# Substitutions in a nanobody against a GyrI-like protein

The target is a GyrI-like small molecule binding domain-containing protein from Bacillales.

Target sequence: MNINIKVYLHSKGTNFLQSGSFPVVNSEFKKDPNWTAAIAAYEWIQQIKINFAASEDFRIDLVVYNDDNDITELVRLIKPSS

Starting nanobody, numbered sequentially rather than by an antibody scheme: EVQLVESGGGLVQAGGSLRLSCAASGRTSSLSSMGWFRQAPGKERTFVARIILRLGVTYYADSVKGRFTISRDNAKNTVYLQMNSLKPEDTAIYYCAAKRILSTSKDYDYWGQGTQVTVSS

In silico complex, binder last:
């Protein structure tokens, strides 16, 4: 199944929005929808940082999936593989 | 928990305006979004507008874009719906709703009792 994710980001003194649709494993989404979405959003944001050549002022201001599910704090807590 | 109390409904002629208010009380810091839904007689409840509280980002149903504006007064824990250019098809009970941060429900977690809006031709 797919979920819609919007990320509101800041980099290089500019605020910007990216929007996309992402496949998720249905059984994982049913068990923990917020965490499943947060992982997808986190991985996408890492790619955005590369494509945008993000700077020292990079900041995640809001992450929402399916219009009204604010997962910003979950995404902020995710760390690179330990 | 959270209580939501709507006000501002009433009778208005087509082309007129109304402003609805929704006062939130209780553990309002746990909310991620607030919004407005409406239910016309004999119809299902439908989405009208929502605001994401973290950044004030707004979303609207296509049927109300350009006519309705959702806003928030952070100091009063109050969300408003400014309804302009009202049409008879906007006649409905308008419900305020709120969703908790990281709610596992697909629906909104808290609902007001509703306020009637009637638009006469």
């Amino acid at each position: 199944m797919n979920i819609n994710i919007k990320v509101y980001l800041h980099s290089k003194g500019t605020n910007f929005l990216q929007s996309g649709s992402f496949p998720v494993v249905n059984s994982e989404f049913k068990k923990d929808p917020n965490w499943t979405a947060a992982i997808a959003a986190y991985e996408w944001i890492q790619q955005i940082k590369i494509n945008f050549a993000a700077s020292e002022d990079f900041r995640i201001d809001l992450v929402v999936y399916n219009d009204d599910n604010d997962i910003t704090e979950l995404v902020r807590l995710i760390k690179p593989s330990s | 928990e959270v209580q939501l109390v709507e006000s501002g409904g009433g009778l208005v002629q087509a082309g007129g305006s109304l402003r609805l208010s929704c006062a939130a009380s209780g553990r309002t810091s746990s909310l991620s979004s607030m919004g407005w839904f409406r239910q016309a007689p004999g119809k299902e409840r439908t989405f009208v507008a929502r605001i994401i509280l973290r950044l004030g980002v707004t979303y609207y149903a296509d049927s109300v874009k350009g006519r309705f504006t959702i806003s928030r007064d952070n100091a009063k824990n109050t969300v408003y719906l400014q309804m302009n250019s009202l049409k008879p098809e906007d006649t409905a009970i308008y419900y305020c709703a709120a969703k908790r941060i990281l709610s596992t429900s697909k629906d909104y977690d808290y609902w007001g009792q509703g306020t009637q809006v009637t638009v006469s031709s």

Every structure and binding outcome here comes from computation, and none has been measured.

## L55Y/S103T/Y108R

The binder's L55, in CDR2, packs against the target's Y8, D61 and L62. In CDR3, S103 grazes target N34 and Y108 forms a hydrogen bond to target D68. Replacing all three is predicted to be very harmful, so the starting design remains the current lead. The variant has no reliable pose. A tyrosine may crowd the space around position 55, but the three effects cannot be separated.

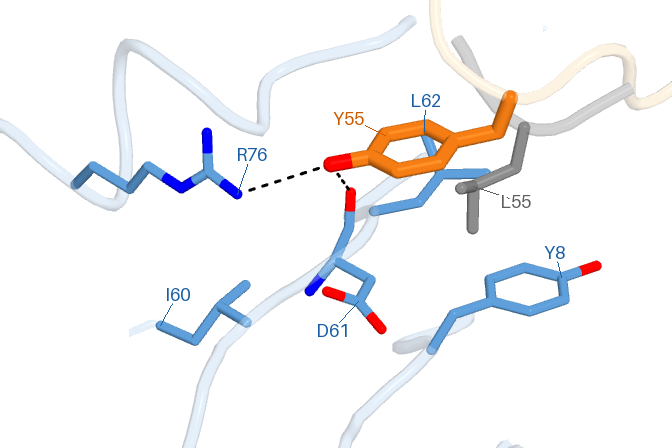
L55Y beside target Y8, D61 and L62, with the old side chain in gray, the new one in orange and target residues in blue. Each close-up shows one of several predicted models, with close polar atoms joined by dashes; only those that persist from model to model count as bonds in the text.

## S33P

S33, in the binder's CDR1, makes only glancing contact with target D68. With proline here, the modelled interface deteriorates sharply and the placement becomes uncertain. So faint a contact does not explain the loss. Proline restricts the backbone, which may suit the loop poorly with its present neighbours.

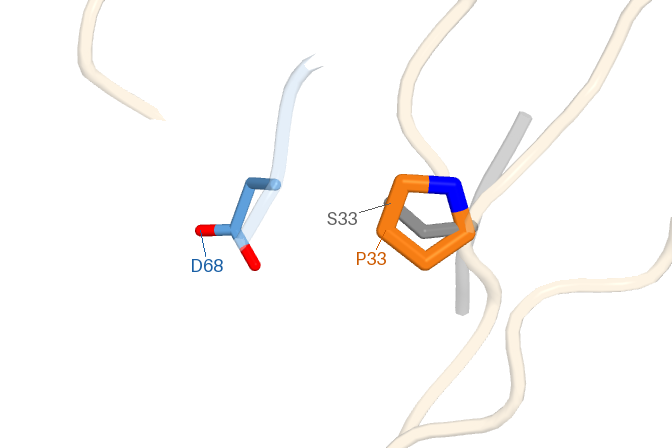
S33P beside target D68.

## S103G

This substitution removes the binder side chain that brushes target N34. The variant scores below the current lead. G103 makes a backbone hydrogen bond to N34, while binder V57 loses its packing against target L62. A more flexible CDR3 may let the nanobody shift, gaining a polar contact at the expense of a hydrophobic one.

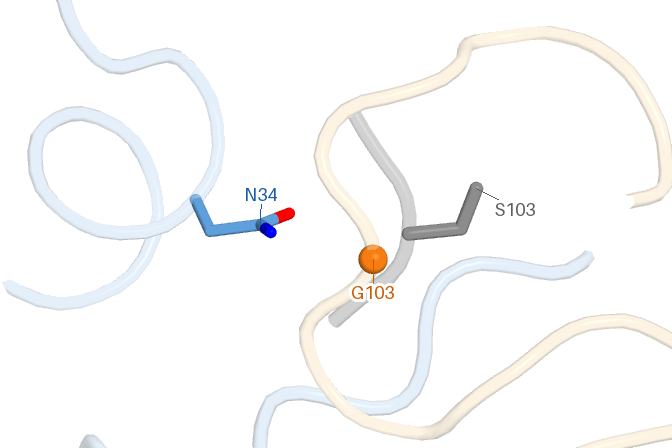
S103G beside target N34.

## L55V

Valine shortens the binder leucine that lies against target Y8, D61 and L62. The variant is predicted to bind far worse, and no dependable pose emerges. Valine is still hydrophobic, but it branches closer to the backbone and probably cannot reach across this patch of strand residues.

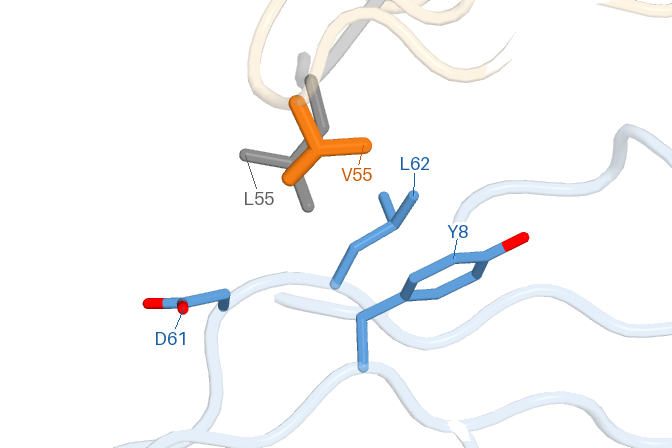
L55V beside target Y8, D61 and L62.

## V57A/Y59L/K99R

In the binder's CDR2, V57 rests on target Y8 and L62, and Y59 lightly touches target K6, Y8 and D67. K99, in CDR3, forms a salt bridge with target D68 and a hydrogen bond to target N69. The variant is greatly inferior by the score and cannot be placed with confidence. Reduced packing or the bulkier charged group of arginine could be responsible, though neither is tested alone.

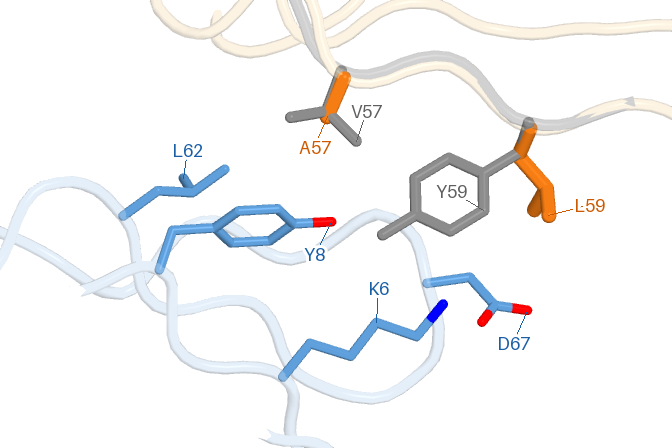
V57A and Y59L with target K6, Y8, L62 and D67.

## V57T

Threonine keeps the shape of binder V57, which contacts target Y8 and L62, but exchanges a methyl group for a hydroxyl. The substitution is predicted to be severely harmful, leaving no trustworthy pose. Since size hardly changes, polarity is the likely cause: burying a hydroxyl against nonpolar surface strips it of water with little in return.

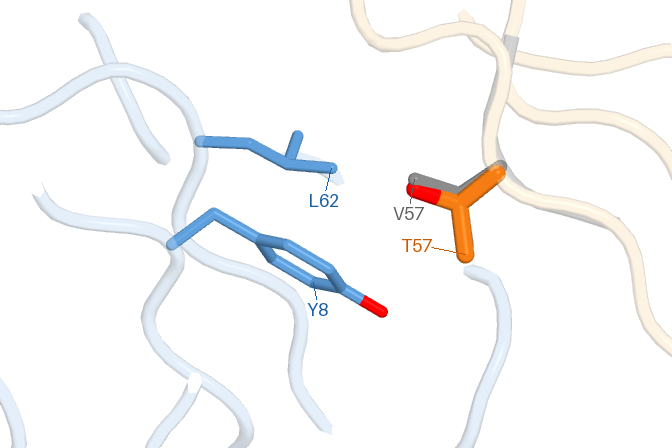
V57T beside target Y8 and L62.

## S32D/R54G/L55F

Binder S32, in CDR1, skims target D68 and D70, and binder L55 covers target Y8, D61 and L62. R54, in CDR2, packs against target L62, D70 and T72, forms salt bridges with D70 and E73, and hydrogen bonds to T72, though it lies near the target's positive R76. The variant scores far below the current lead. Its pose is unresolved, and changes in charge, flexibility and bulk come together, so no single one can be blamed.

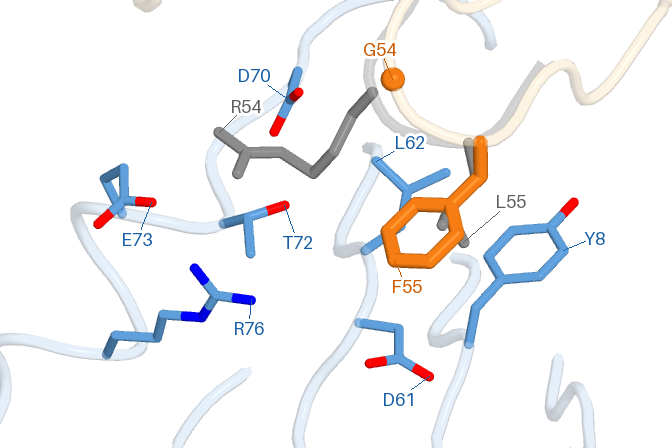
R54G and L55F with target Y8, D61, L62, D70, T72, E73 and R76.

## S103A

Alanine removes just the hydroxyl of binder S103, at the edge of contact with target N34. The variant is predicted to bind worse and lacks a reliable pose. The contacts offer little explanation. As glycine also does worse, the serine hydroxyl may help shape CDR3.

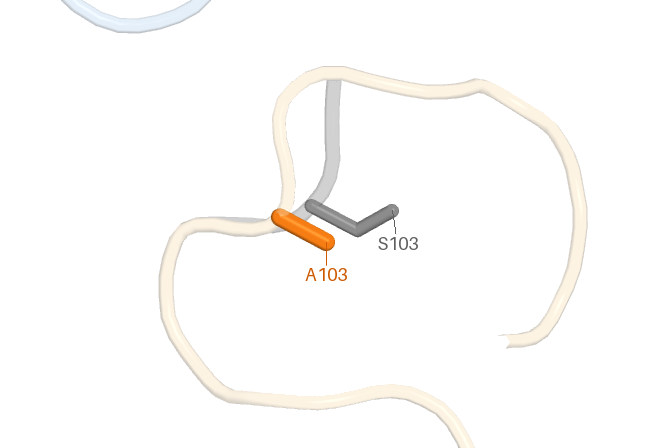
S103A, with no target residue close enough to be drawn.

## L55G

Glycine takes away the whole binder side chain that meets target Y8, D61 and L62. The modelled interface deteriorates greatly, with no settled placement. Together with the valine variant, this suggests that position 55 needs enough hydrophobic length to cover the patch.

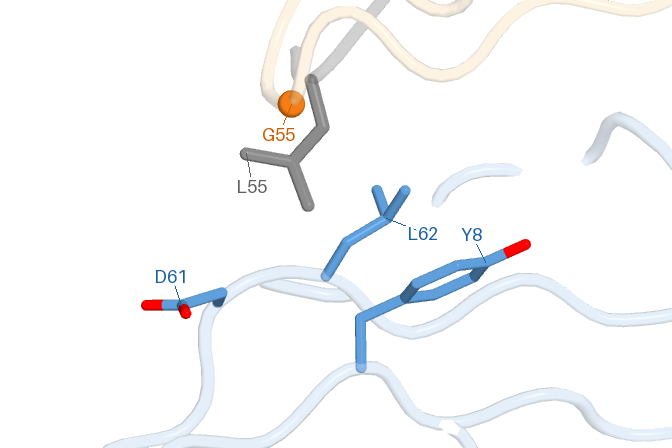
L55G beside target Y8, D61 and L62.

## R54T/L55F/S103H

This variant replaces three binder residues: R54, salt-bridged to target D70 and E73; L55, against target Y8, D61 and L62; and S103, near target N34. It is far inferior by the score and yields no credible pose. Every variant with a ring at position 55 has fared badly, which is consistent with crowding, but each carries other substitutions.

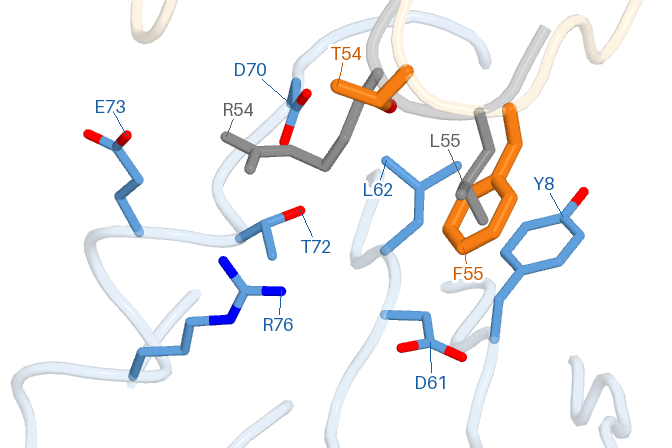
R54T and L55F with target Y8, D61, L62, D70, T72 and E73.

## R50Y

R50, in the binder's CDR2, lies against target D68 and forms a salt bridge with it. Tyrosine here is predicted to be very harmful, and the pose becomes uncertain. A neutral ring offers bulk but cannot balance the aspartate's charge, which probably accounts for the loss.

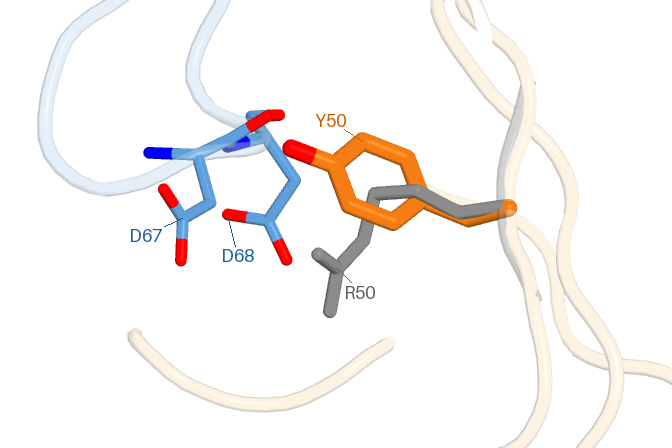
R50Y beside target D67 and D68.

## S33P/I52F/R54K

Binder S33 grazes target D68, and I52, in CDR2, packs against target L62 and D68. Binder R54 holds its salt bridges to target D70 and E73. The modelled interface improves, and this variant becomes the current lead.

P33 now rests on D68, and F52 spreads across target L62, V64, D68 and D70, while K54 makes no persistent contact. Binder S32 gains packing and a hydrogen bond with D70, and binder Y59 gains a hydrogen bond to target Y8. The broader ring plausibly fills the interface better, but no substitution can be credited alone. S33P is very harmful by itself, so its effect appears to depend on its neighbours, and the salt bridges of R54 seem dispensable in this setting.

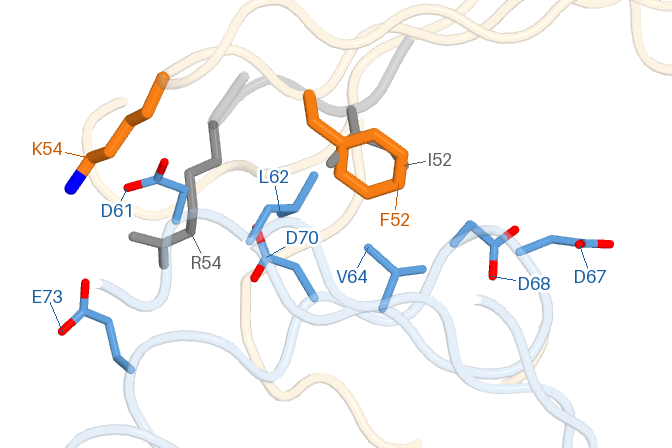
I52F and R54K with target L62, V64, D68, D70 and E73.

## P33E

Glutamate replaces the binder proline that sits against target D68. The variant scores far below the current lead and has no dependable pose. A negative charge beside D68 is probably repelled, and the loop also loses the restraint of proline.

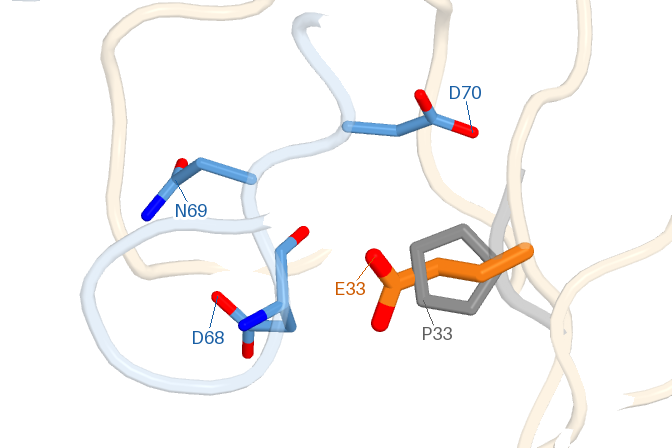
P33E beside target D68, N69 and D70.

## S32D

In the current lead, binder S32 touches target D70 and forms a hydrogen bond with it. Aspartate here is predicted to be helpful, and the variant is carried forward as the current lead. D32 still packs against D70, but the hydrogen bond gives way to two negative charges close together, so the contacts do not explain the gain. The poor showing of S32D/R54G/L55F may therefore reflect its other substitutions or its different background.

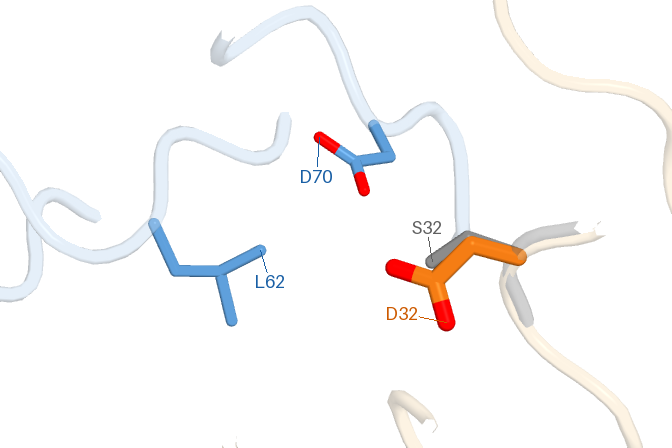
S32D beside target L62 and D70.

## F52Y/V57E/Y59N

Binder F52 contacts target L62, V64 and D68, and binder V57 contacts target Y8 and L62. Binder Y59 lies against target K6 and hydrogen bonds to Y8. Changing all three gives a variant predicted to bind much worse, with no reliable placement. Each substitution adds polarity to a largely hydrophobic contact. The result for V57T makes the glutamate a suspect, although its share is not isolated.

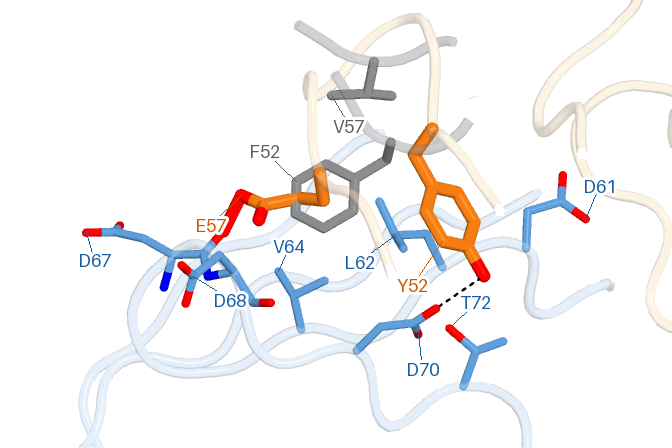
F52Y and V57E with target L62, V64, D67 and D68.

## R50P

Binder R50 now packs against target D67 and D68 and keeps its salt bridge with D68. With proline in its place, the modelled interface deteriorates severely and the pose is undetermined. The positive charge is gone, and proline may also distort the backbone.

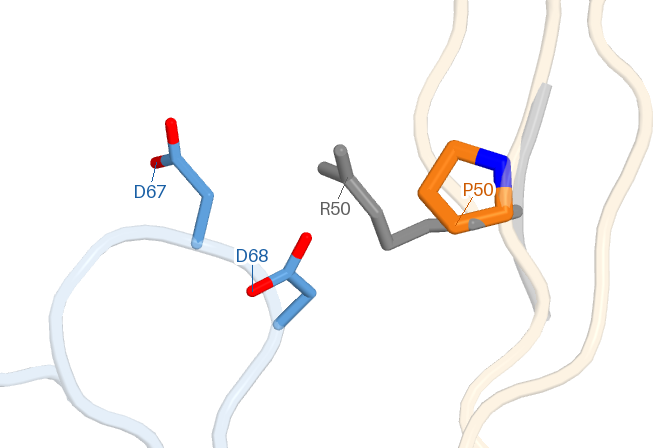
R50P beside target D67 and D68.

## R50S

Serine puts a small polar group in place of the binder arginine that reaches target D67 and D68. This variant is far inferior by the score and cannot be placed reliably. Aromatic, rigid and small replacements all do badly, which points to their shared loss of a long, positive side chain.

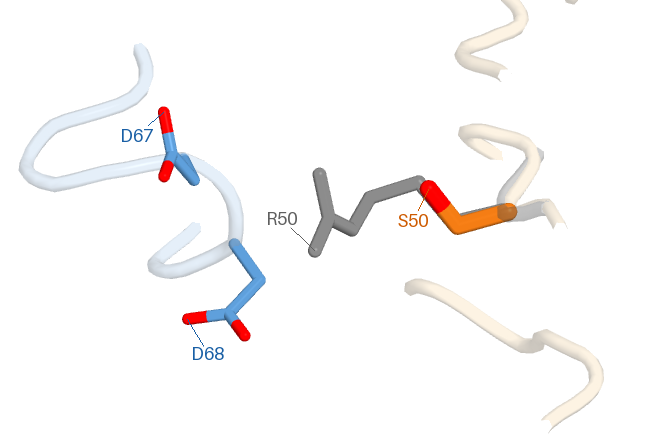
R50S beside target D67 and D68.

## What the target wants from a binder

The best design overall carries S32D/S33P/I52F/R54K. It scores far above the starting design, and its interface is predicted with confidence.

Final sequence: EVQLVESGGGLVQAGGSLRLSCAASGRTSSLDPMGWFRQAPGKERTFVARIFLKLGVTYYADSVKGRFTISRDNAKNTVYLQMNSLKPEDTAIYYCAAKRILSTSKDYDYWGQGTQVTVSS

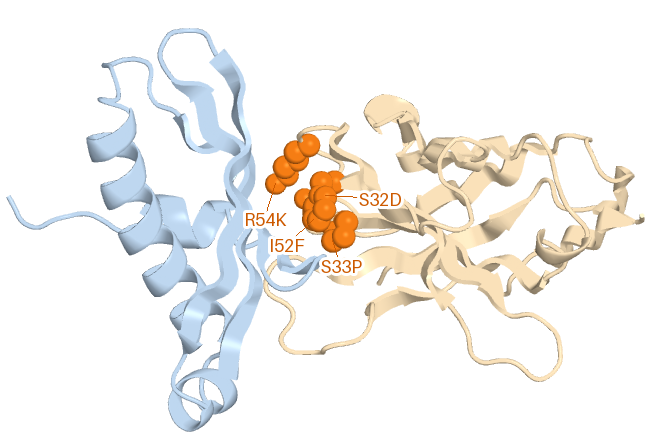
The final complex, with the target in pale blue, the binder in pale orange and the side chains that differ from the start as orange spheres.

The predictions favor positive charge around target D68, supplied by binder R50 and K99, with P33 and Y108 packed alongside. The evidence is strongest for arginine at position 50, since K99 is never changed alone.

They also favor close hydrophobic cover of target Y8, L62 and V64: leucine at binder position 55, valine at 57 and, together with P33 and K54, phenylalanine at 52. Binder Y59 adds a hydrogen bond to Y8. In CDR3, L102 meets target N34, I71 and L74, though it is untested, and serine is preferred at 103. Aspartate is favored at 32 in the final background despite the nearby target D70.

The predictions argue against a neutral residue at binder position 50, a shorter side chain at 55, a polar group at 57 and glutamate at 33. Proline at 33 is favored only alongside the accompanying CDR2 substitutions.